Scientist: The target is MLP-like protein 328 (MLP328) from Arabidopsis thaliana: MATSGTYVTEVPLKGSAEKHYKRWRSENHLFPDAIGHHIQGVTIHDGEWDSHGAIKIWNYTCDGKPEVFKERREIDDENMAVTFRGLEGHVMEQLKVYDVIFQFIQKSPDDIICKITMIWEKQNDDMPEPSNYMKFVKSLAADMDDHVLKA

The starting nanobody, numbered sequentially rather than by an antibody scheme, is: AVQLQASGGGFVQPGGSLRLSCAASGFTFSDYAMGWFRQAPGKEREFVSAISWSGDSTYYADSVKGRFTISRDNSKNTVYLQMNSLRAEDTATYYCAADEWVTYSTPKEYDYWGQGTQVTVSS

Computed backbone of the complex, before any changes:
């Protein structure tokens, strides 16, 4: 029987929740220049950069290993949240469900949090829990912080 | 060494209340999510409640929603579980646990676990 779960954390960030949200929602083409040690490329498979339901392919390095990930995103502008629903990639060999939600919440004029929710289900009971991927996505949010300011 | 010391358990009648405390040391408490789990004899350990490192997000098992409240005081390195309207089925050993993030949908080994405190609800 497969095991499933949910991980949730918060990453403290600076500046504007709207600008951080826009980066994750609509400007993924800027990720390689900003955090290129993590993300080497993002390409559109279907849709536009800013489209609800767009499908994008990510080339990234996690734990020193190059990987590929294909996701369909869902956009929730009311809550400043974007969901990446896993379709294909190295992570999907381990997980049959892999959805990551990034929500940006303004706490004060210059302080925000990125709430990261990872919903997952293993391919089978012998697969590891995705703690390495949770650490990875936390680092993406933290390292992008300096690149979202007045940019 | 990491230590999580749960306390506040005891005997209580149905409908009563208890407040559990879990004092933490040996790690940076304010960086960690905290959780409460329980295990009755002959049953699997089950999730009760969790709270994010900031305290802003709280989570509860369906069986305890509306009756239990989790909170934390980072200045005292302590997490609390206020248990109201207690029922016989709440009888269990309650464990606190710490991890880098909240986990609440299926059993997961948290990084650190306390020894537990006994809660007994009986007439």
């Amino acid at each position: 029987m497969a095991t499933s779960g949910t991980y949730v954390t918060e990453v403290p960030l600076k500046g504007s929740a709207e600008k951080h949200y826009k980066r994750w929602r609509s400007e993924n083409h800027l990720f390689p220049d900003a955090i290129g040690h993590h993300i080497q490329g993002v390409t559109i498979h279907d849709g536009e950069w800013d489209s609800h339901g767009a499908i994008k392919i990510w080339n990234y390095t996690c734990d020193g290993k190059p990987e590929v990930f294909k996701e369909r995103r869902e956009i929730d502008d009311e809550n400043m949240a974007v969901t990446f629903r896993g379709l294909e990639g190295h992570v999907m060999e381990q997980l049959k469900v892999y959805d990551v939600i990034f929500q940006f919440i303004q706490k004060s004029p210059d302080d925000i949090i990125c709430k990261i929710t990872m919903i997952w289900e293993k391919q089978n009971d012998d697969m590891p829990e995705p703690s390495n991927y949770m650490k990875f996505v936390k680092s993406l949010a933290a390292d992008m912080d300096d690149h979202v300011l007045k940019a | 060494a990491v230590q999580l010391q749960a306390s506040g358990g005891g005997f209580v009648q149905p409908g009563g209340s208890l407040r559990l405390s879990c004092a933490a040391s040996g790690f940076t408490f304010s960086d960690y999510a905290m959780g409460w789990f329980r295990q009755a004899p002959g049953k699997e350990r089950e999730f009760v409640s969790a709270i994010s490192w900031s305290g802003d997000s709280t989570y509860y098992a369906d069986s305890v929603k509306g009756r239990f409240t989790i909170s934390r005081d980072n200045s005292k390195n302590t997490v609390y579980l206020q248990m109201n309207s207690l029922r016989a089925e709440d009888t269990a050993t309650y464990y606190c646990a710490a991890d880098e993030w909240v986990t609440y949908s299926t059993p997961k080994e948290y990084d650190y676990w306390g020894q537990g405190t006994q809660v007994t609800v009986s007439s």

Colleague: All the structures and binding changes here are computed predictions, not experimental observations.

Scientist: What does S57T+T103R+T106S do in the first step?

Colleague: It gives a far poorer predicted binder, so the starting design remains the reference, our best so far. Binder Thr57 keeps serine's hydrogen bond to target Glu10. In CDR3, Arg103 still lies against target Tyr7 and adds a hydrogen bond to target Ser131, while Ser106 makes one to target Glu129. However, binder Val102 loses its packing against target Val8, and binder Glu109 approaches the similarly negative Glu129. Those costs may outweigh the new bonds.

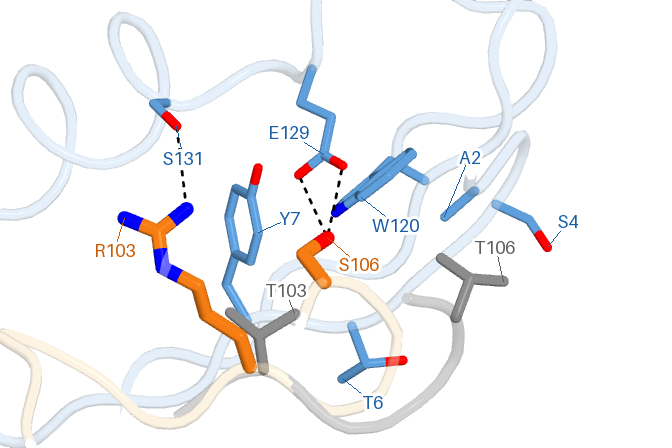
T103R+T106S near target Tyr7, Glu129 and Ser131, with old side chains gray, new ones orange and target residues blue. Throughout, dashed lines are the polar contacts of just the one model drawn; a bond that most other predictions lack is treated as absent in the text.

Scientist: How about Y59W+V102I?

Colleague: That is a far poorer predicted binder. In the reference, binder Tyr59 and Val102 both rest against target Val8, and Val102 pairs with its backbone. The variant has no reliable placement on the target. Two larger side chains might crowd this spot, but that is a guess.

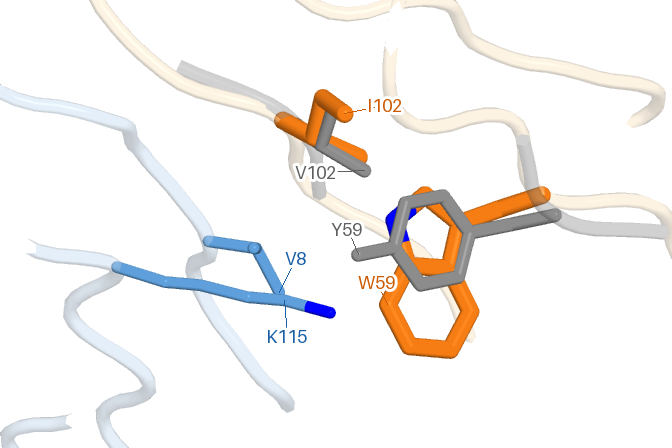
Y59W+V102I beside target Val8 and Lys115.

Scientist: And D31E+W101Y+V102I?

Colleague: It is probably a poorer predicted binder. Binder Trp101 spans target strand residues Tyr7 and Thr9 and helix residues Ser131, Met134, Lys135 and Lys138. The smaller tyrosine retains only Tyr7, Thr9 and Met134, suggesting that it covers the helix less well. Binder Ile102 keeps the backbone bond to target Val8 without the packing, and position 31 makes no lasting contact either way.

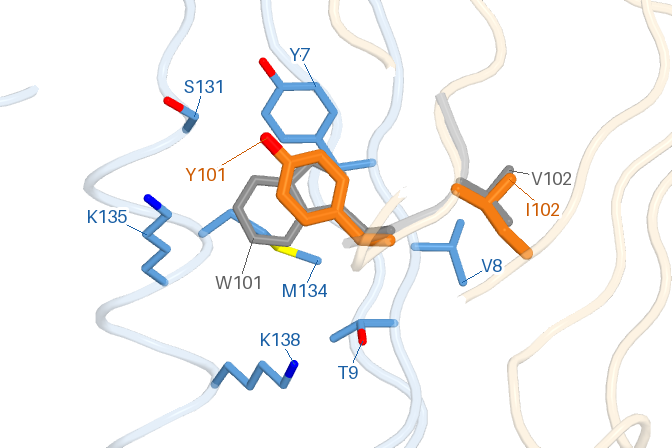
W101Y+V102I among target Tyr7, Val8, Met134, Lys135 and Lys138.

Scientist: What happens with A50T+V102I?

Colleague: The result is a slightly poorer predicted binder. Binder Ile102 preserves both the backbone bond and the packing with target Val8, and position 50 in CDR2 stays off the target. The contacts don't explain the small decline.

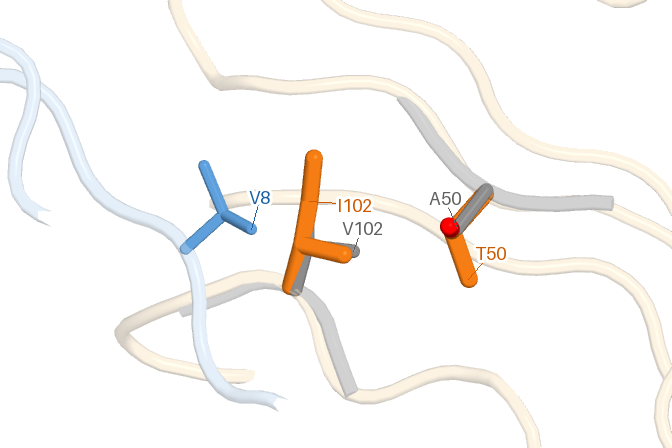
A50T+V102I with target Val8.

Scientist: What about V102I+Y104F?

Colleague: This is a better predicted binder and becomes the reference. Binder Phe104 lies against target Thr6 as tyrosine did, and now their backbones form a hydrogen bond too. Binder Ile102 keeps its backbone bond to target Val8, though it loses the packing. More backbone pairing between CDR3 and this strand plausibly helps, but neither mutation is tested alone.

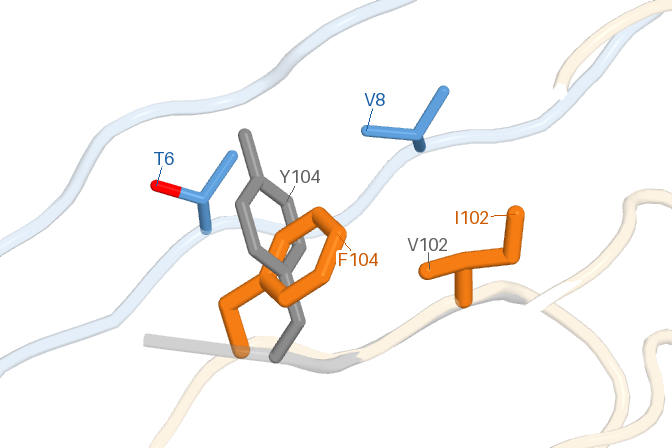
V102I+Y104F alongside target Thr6 and Val8.

Scientist: How does D56M fare?

Colleague: It makes a poorer predicted binder. Binder Asp56 in CDR2 forms a salt bridge with target Lys107, although it sits near the negative target Glu10. Methionine trades both for nonpolar contact with target Ile105 and Ile113. Elsewhere, binder Ser105 meets target Trp120 and binder Glu109 meets target Glu129. The salt bridge seems worth more than the added packing and relieved repulsion together.

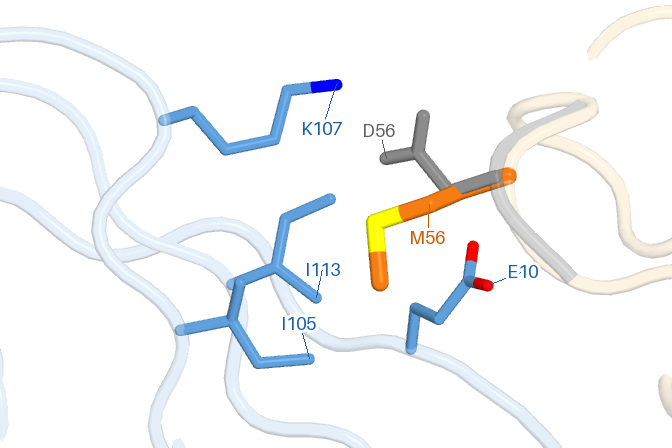
D56M among target Glu10, Ile105, Lys107 and Ile113.

Scientist: What comes of A33V+F104Y?

Colleague: A far poorer predicted binder, with no dependable bound arrangement. In the reference, binder Phe104 pairs with target Thr6, while Ala33 in CDR1 has no stable target contact. Earlier designs dock with Tyr104, so the bulkier Val33 may be disturbing the binder's loops, though this step doesn't isolate it.

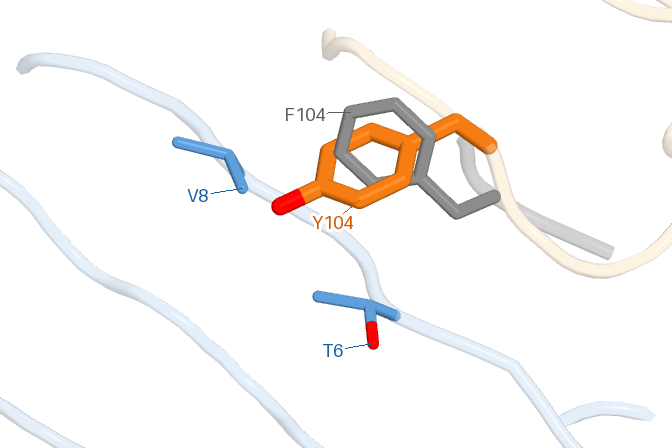
F104Y near target Thr6 and Val8.

Scientist: And S57D+W101Y+F104Y?

Colleague: That variant is a far poorer predicted binder, and its position on the target is uncertain. Binder Ser57 hydrogen-bonds to target Glu10 in the reference, so aspartate there could bring two negative charges together. Shrinking binder Trp101 and reversing Phe104 might also cost helix coverage and strand pairing.

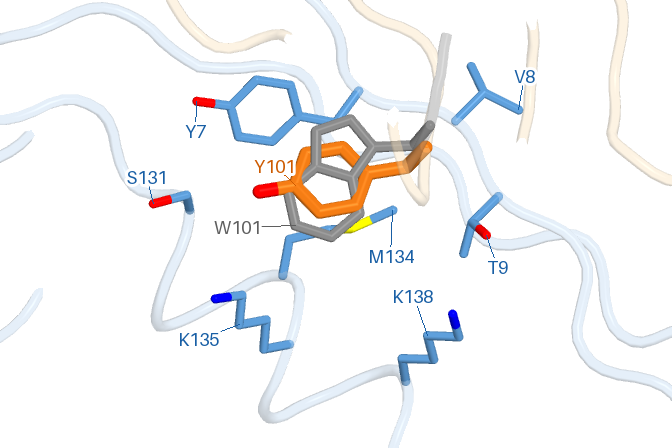
W101Y with target Tyr7, Thr9, Ser131, Met134, Lys135 and Lys138.

Scientist: Where does W101Y+I102F+F104Y lead?

Colleague: To a far poorer predicted binder. These mutations alter the binder residue covering the target helix and both residues paired with target Val8 and Thr6. No trustworthy complex emerges, so there are no new contacts to show which matters most.

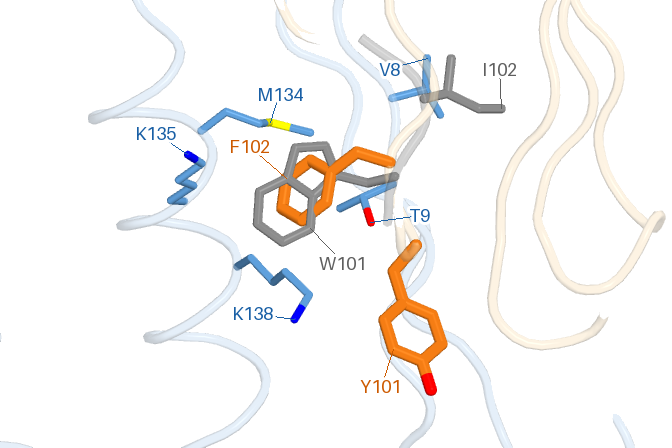
W101Y+I102F near target Val8, Thr9 and Met134, with the old binder laid onto the new pose.

Scientist: What does G35A+S57T do?

Colleague: It yields a better predicted binder, and both mutations carry forward. Binder Thr57 keeps serine's hydrogen bond to target Glu10 and adds one involving backbone. Binder Glu109 also gains hydrogen bonds to the backbone of target Met1 and Ala2. Ala35 in CDR1, like the glycine before it, has no steady contact, though it might stiffen the binder. Thr57 also appears in the unsuccessful first step, so it can't simply take the credit.

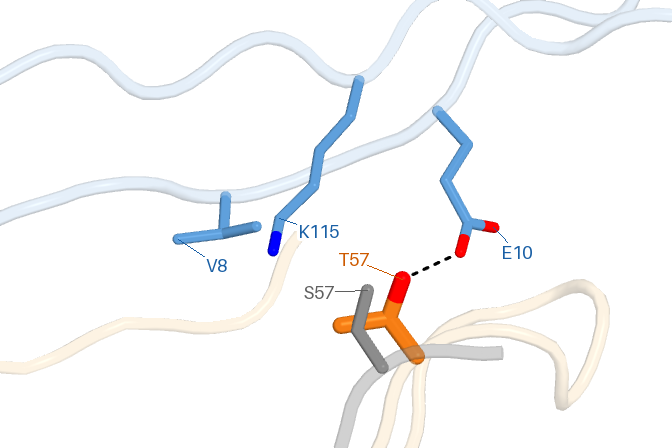
S57T beside target Val8, Glu10 and Lys115.

Scientist: How about A35G+T57S+F104W?

Colleague: It is a far poorer predicted binder. Besides undoing the previous step, it loses binder position 57's extra bond to target Glu10. Binder Trp104 touches target Thr6 and Val8 but lacks phenylalanine's backbone pairing, although binder Thr103 now bonds to the Thr6 backbone. Contacts with the target's N-terminus also thin out. The larger ring may shift the loop, but the reversions could matter as much.

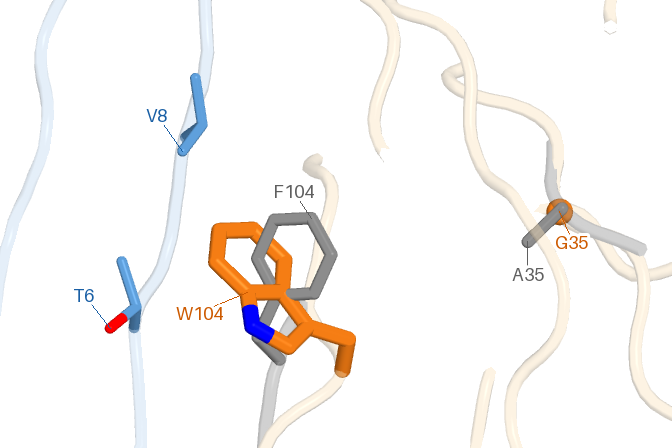
A35G+F104W with target Thr6 and Val8.

Scientist: What about T103R+S105G+K108D?

Colleague: That is a better predicted binder and the new reference. Binder Arg103 keeps threonine's contact with target Tyr7 and adds a salt bridge to target Glu129, in a loop. Binder position 105 only grazes the target before and after, and 108 has no lasting contact. Binder Thr106 settles against target Trp120 and Glu129, while some N-terminal contacts disappear. The charge pairing probably helps, but Arg103 forms no such bridge in the first step, so its value seems to depend on its surroundings.

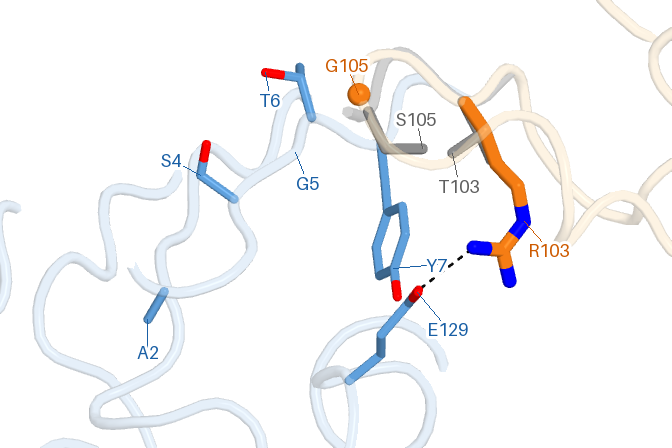
T103R+S105G near target Ser4, Gly5, Tyr7 and Glu129.

Scientist: And I102S on its own?

Colleague: The design becomes a far poorer predicted binder. Binder Ser102 retains the backbone bond to target Val8. But binder Tyr59 loses its contacts with target Val8 and Lys115, and Thr57 loses its backbone bond with target Glu10. New contacts from binder Trp101, Phe104 and Thr106 don't compensate. I infer that a branched nonpolar side chain at 102 helps hold CDR2 in place.

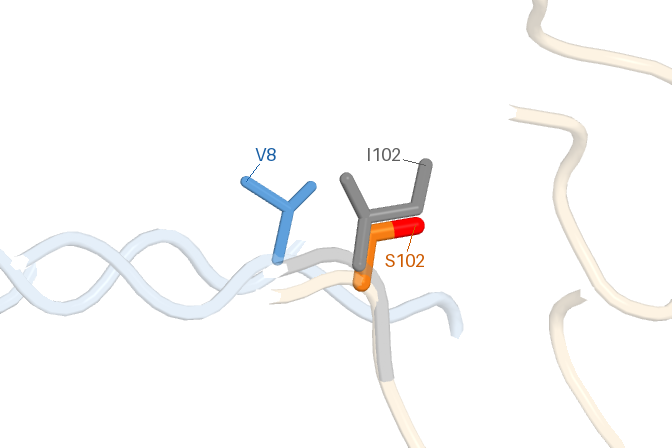
I102S next to target Val8.

Scientist: How does F104L+T106S compare?

Colleague: It is a slightly better predicted binder, so it takes over as the reference. Binder Leu104 preserves phenylalanine's packing and backbone bond with target Thr6, so a ring appears unnecessary. Binder Ser106 stays against target Trp120 and swaps packing on target Glu129 for a hydrogen bond. Binder Arg103 adds hydrogen bonds to target Tyr7 and Ser131, and Ile102 now nestles against target Val8. Losing Thr57's backbone bond with target Glu10 and Tyr59's bond to target Lys115 may limit the gain.

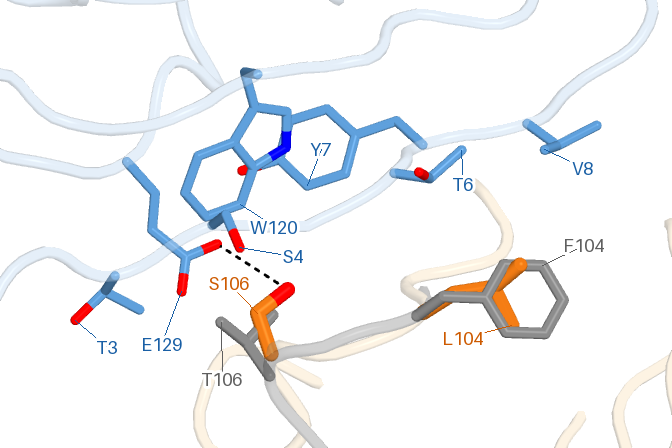
F104L+T106S among target Thr6, Val8, Trp120 and Glu129.

Scientist: What happens with D31E+A35G+A98R?

Colleague: That gives a poorer predicted binder. None of these binder positions, 31 and 35 in CDR1 or 98 at the base of CDR3, holds a target contact before or after. The contacts offer no explanation, though loop shape could be affected.

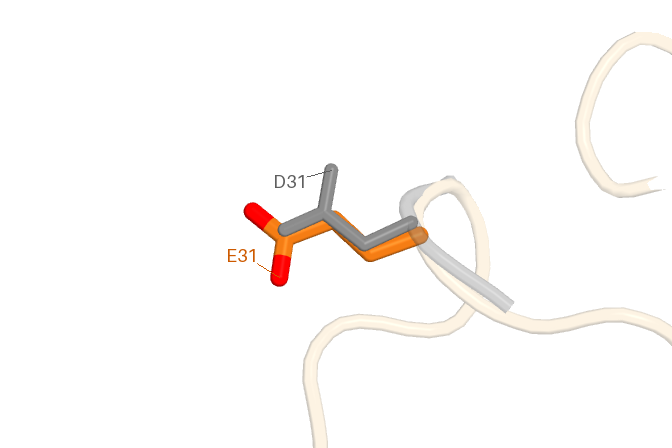
D31E, with no target residue close enough to be drawn.

Scientist: And S52R?

Colleague: It is a far poorer predicted binder, with no convincing docked position. Binder Ser52 hydrogen-bonds to target Glu10 in the reference. Arginine would complement that charge, but it is probably too long for a site already surrounded by other CDR2 residues.

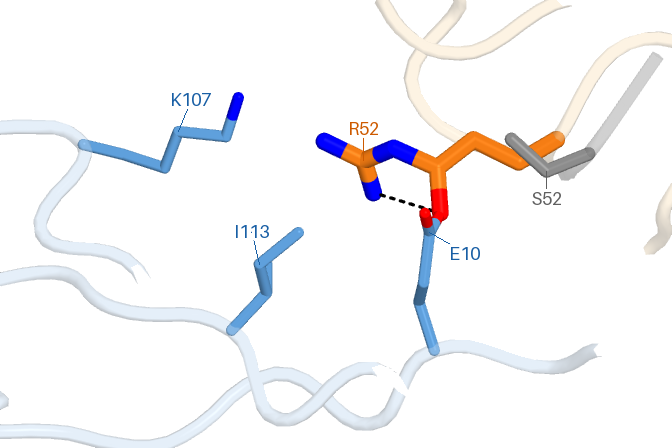
S52R near target Glu10, Lys107 and Ile113.

Scientist: Which design comes out best overall?

Colleague: The one carrying G35A+S57T+V102I+T103R+Y104L+S105G+T106S+K108D. It is a far better predicted binder than the start, with a confidently modelled interface. Its sequence is: AVQLQASGGGFVQPGGSLRLSCAASGFTFSDYAMAWFRQAPGKEREFVSAISWSGDTTYYADSVKGRFTISRDNSKNTVYLQMNSLRAEDTATYYCAADEWIRLGSPDEYDYWGQGTQVTVSS

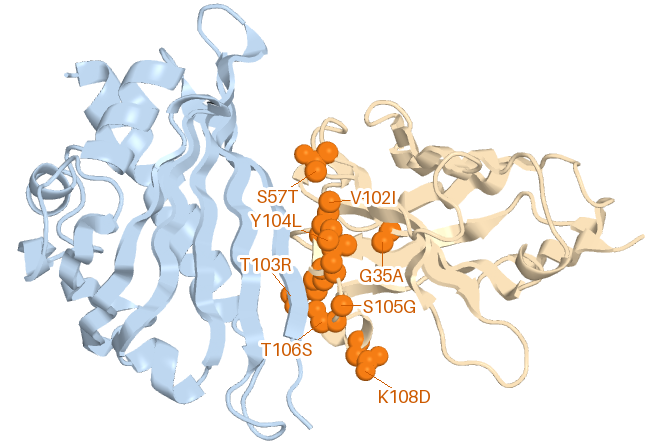
The whole final complex, with the target pale blue, the binder pale orange and side chains that differ from the start as orange spheres.

Scientist: So what does this target want from a binder?

Colleague: In CDR2, the predictions favor small hydroxyl side chains at 52, 54 and 57 around target Glu10. They retain binder Trp53 against target Glu10 and Pro12, Asp56 paired with target Lys107, and Tyr59 against target Val8.

In CDR3, they favor a broad Trp101 spanning the target's strand and helix, followed by backbone pairing from 102 and 104 to target Val8 and Thr6. Position 102 suits a branched nonpolar residue such as isoleucine, and 104 suits leucine or phenylalanine. In that setting, binder Arg103 and Ser106 supply a positive charge and a hydroxyl for target Glu129.

The clearest things to avoid are arginine at binder position 52, methionine at 56 and serine at 102, each tested alone. Designs with aspartate at 57, tyrosine at 101, or tryptophan at 59 or 104 are also disfavored, though that evidence comes only from combined mutations.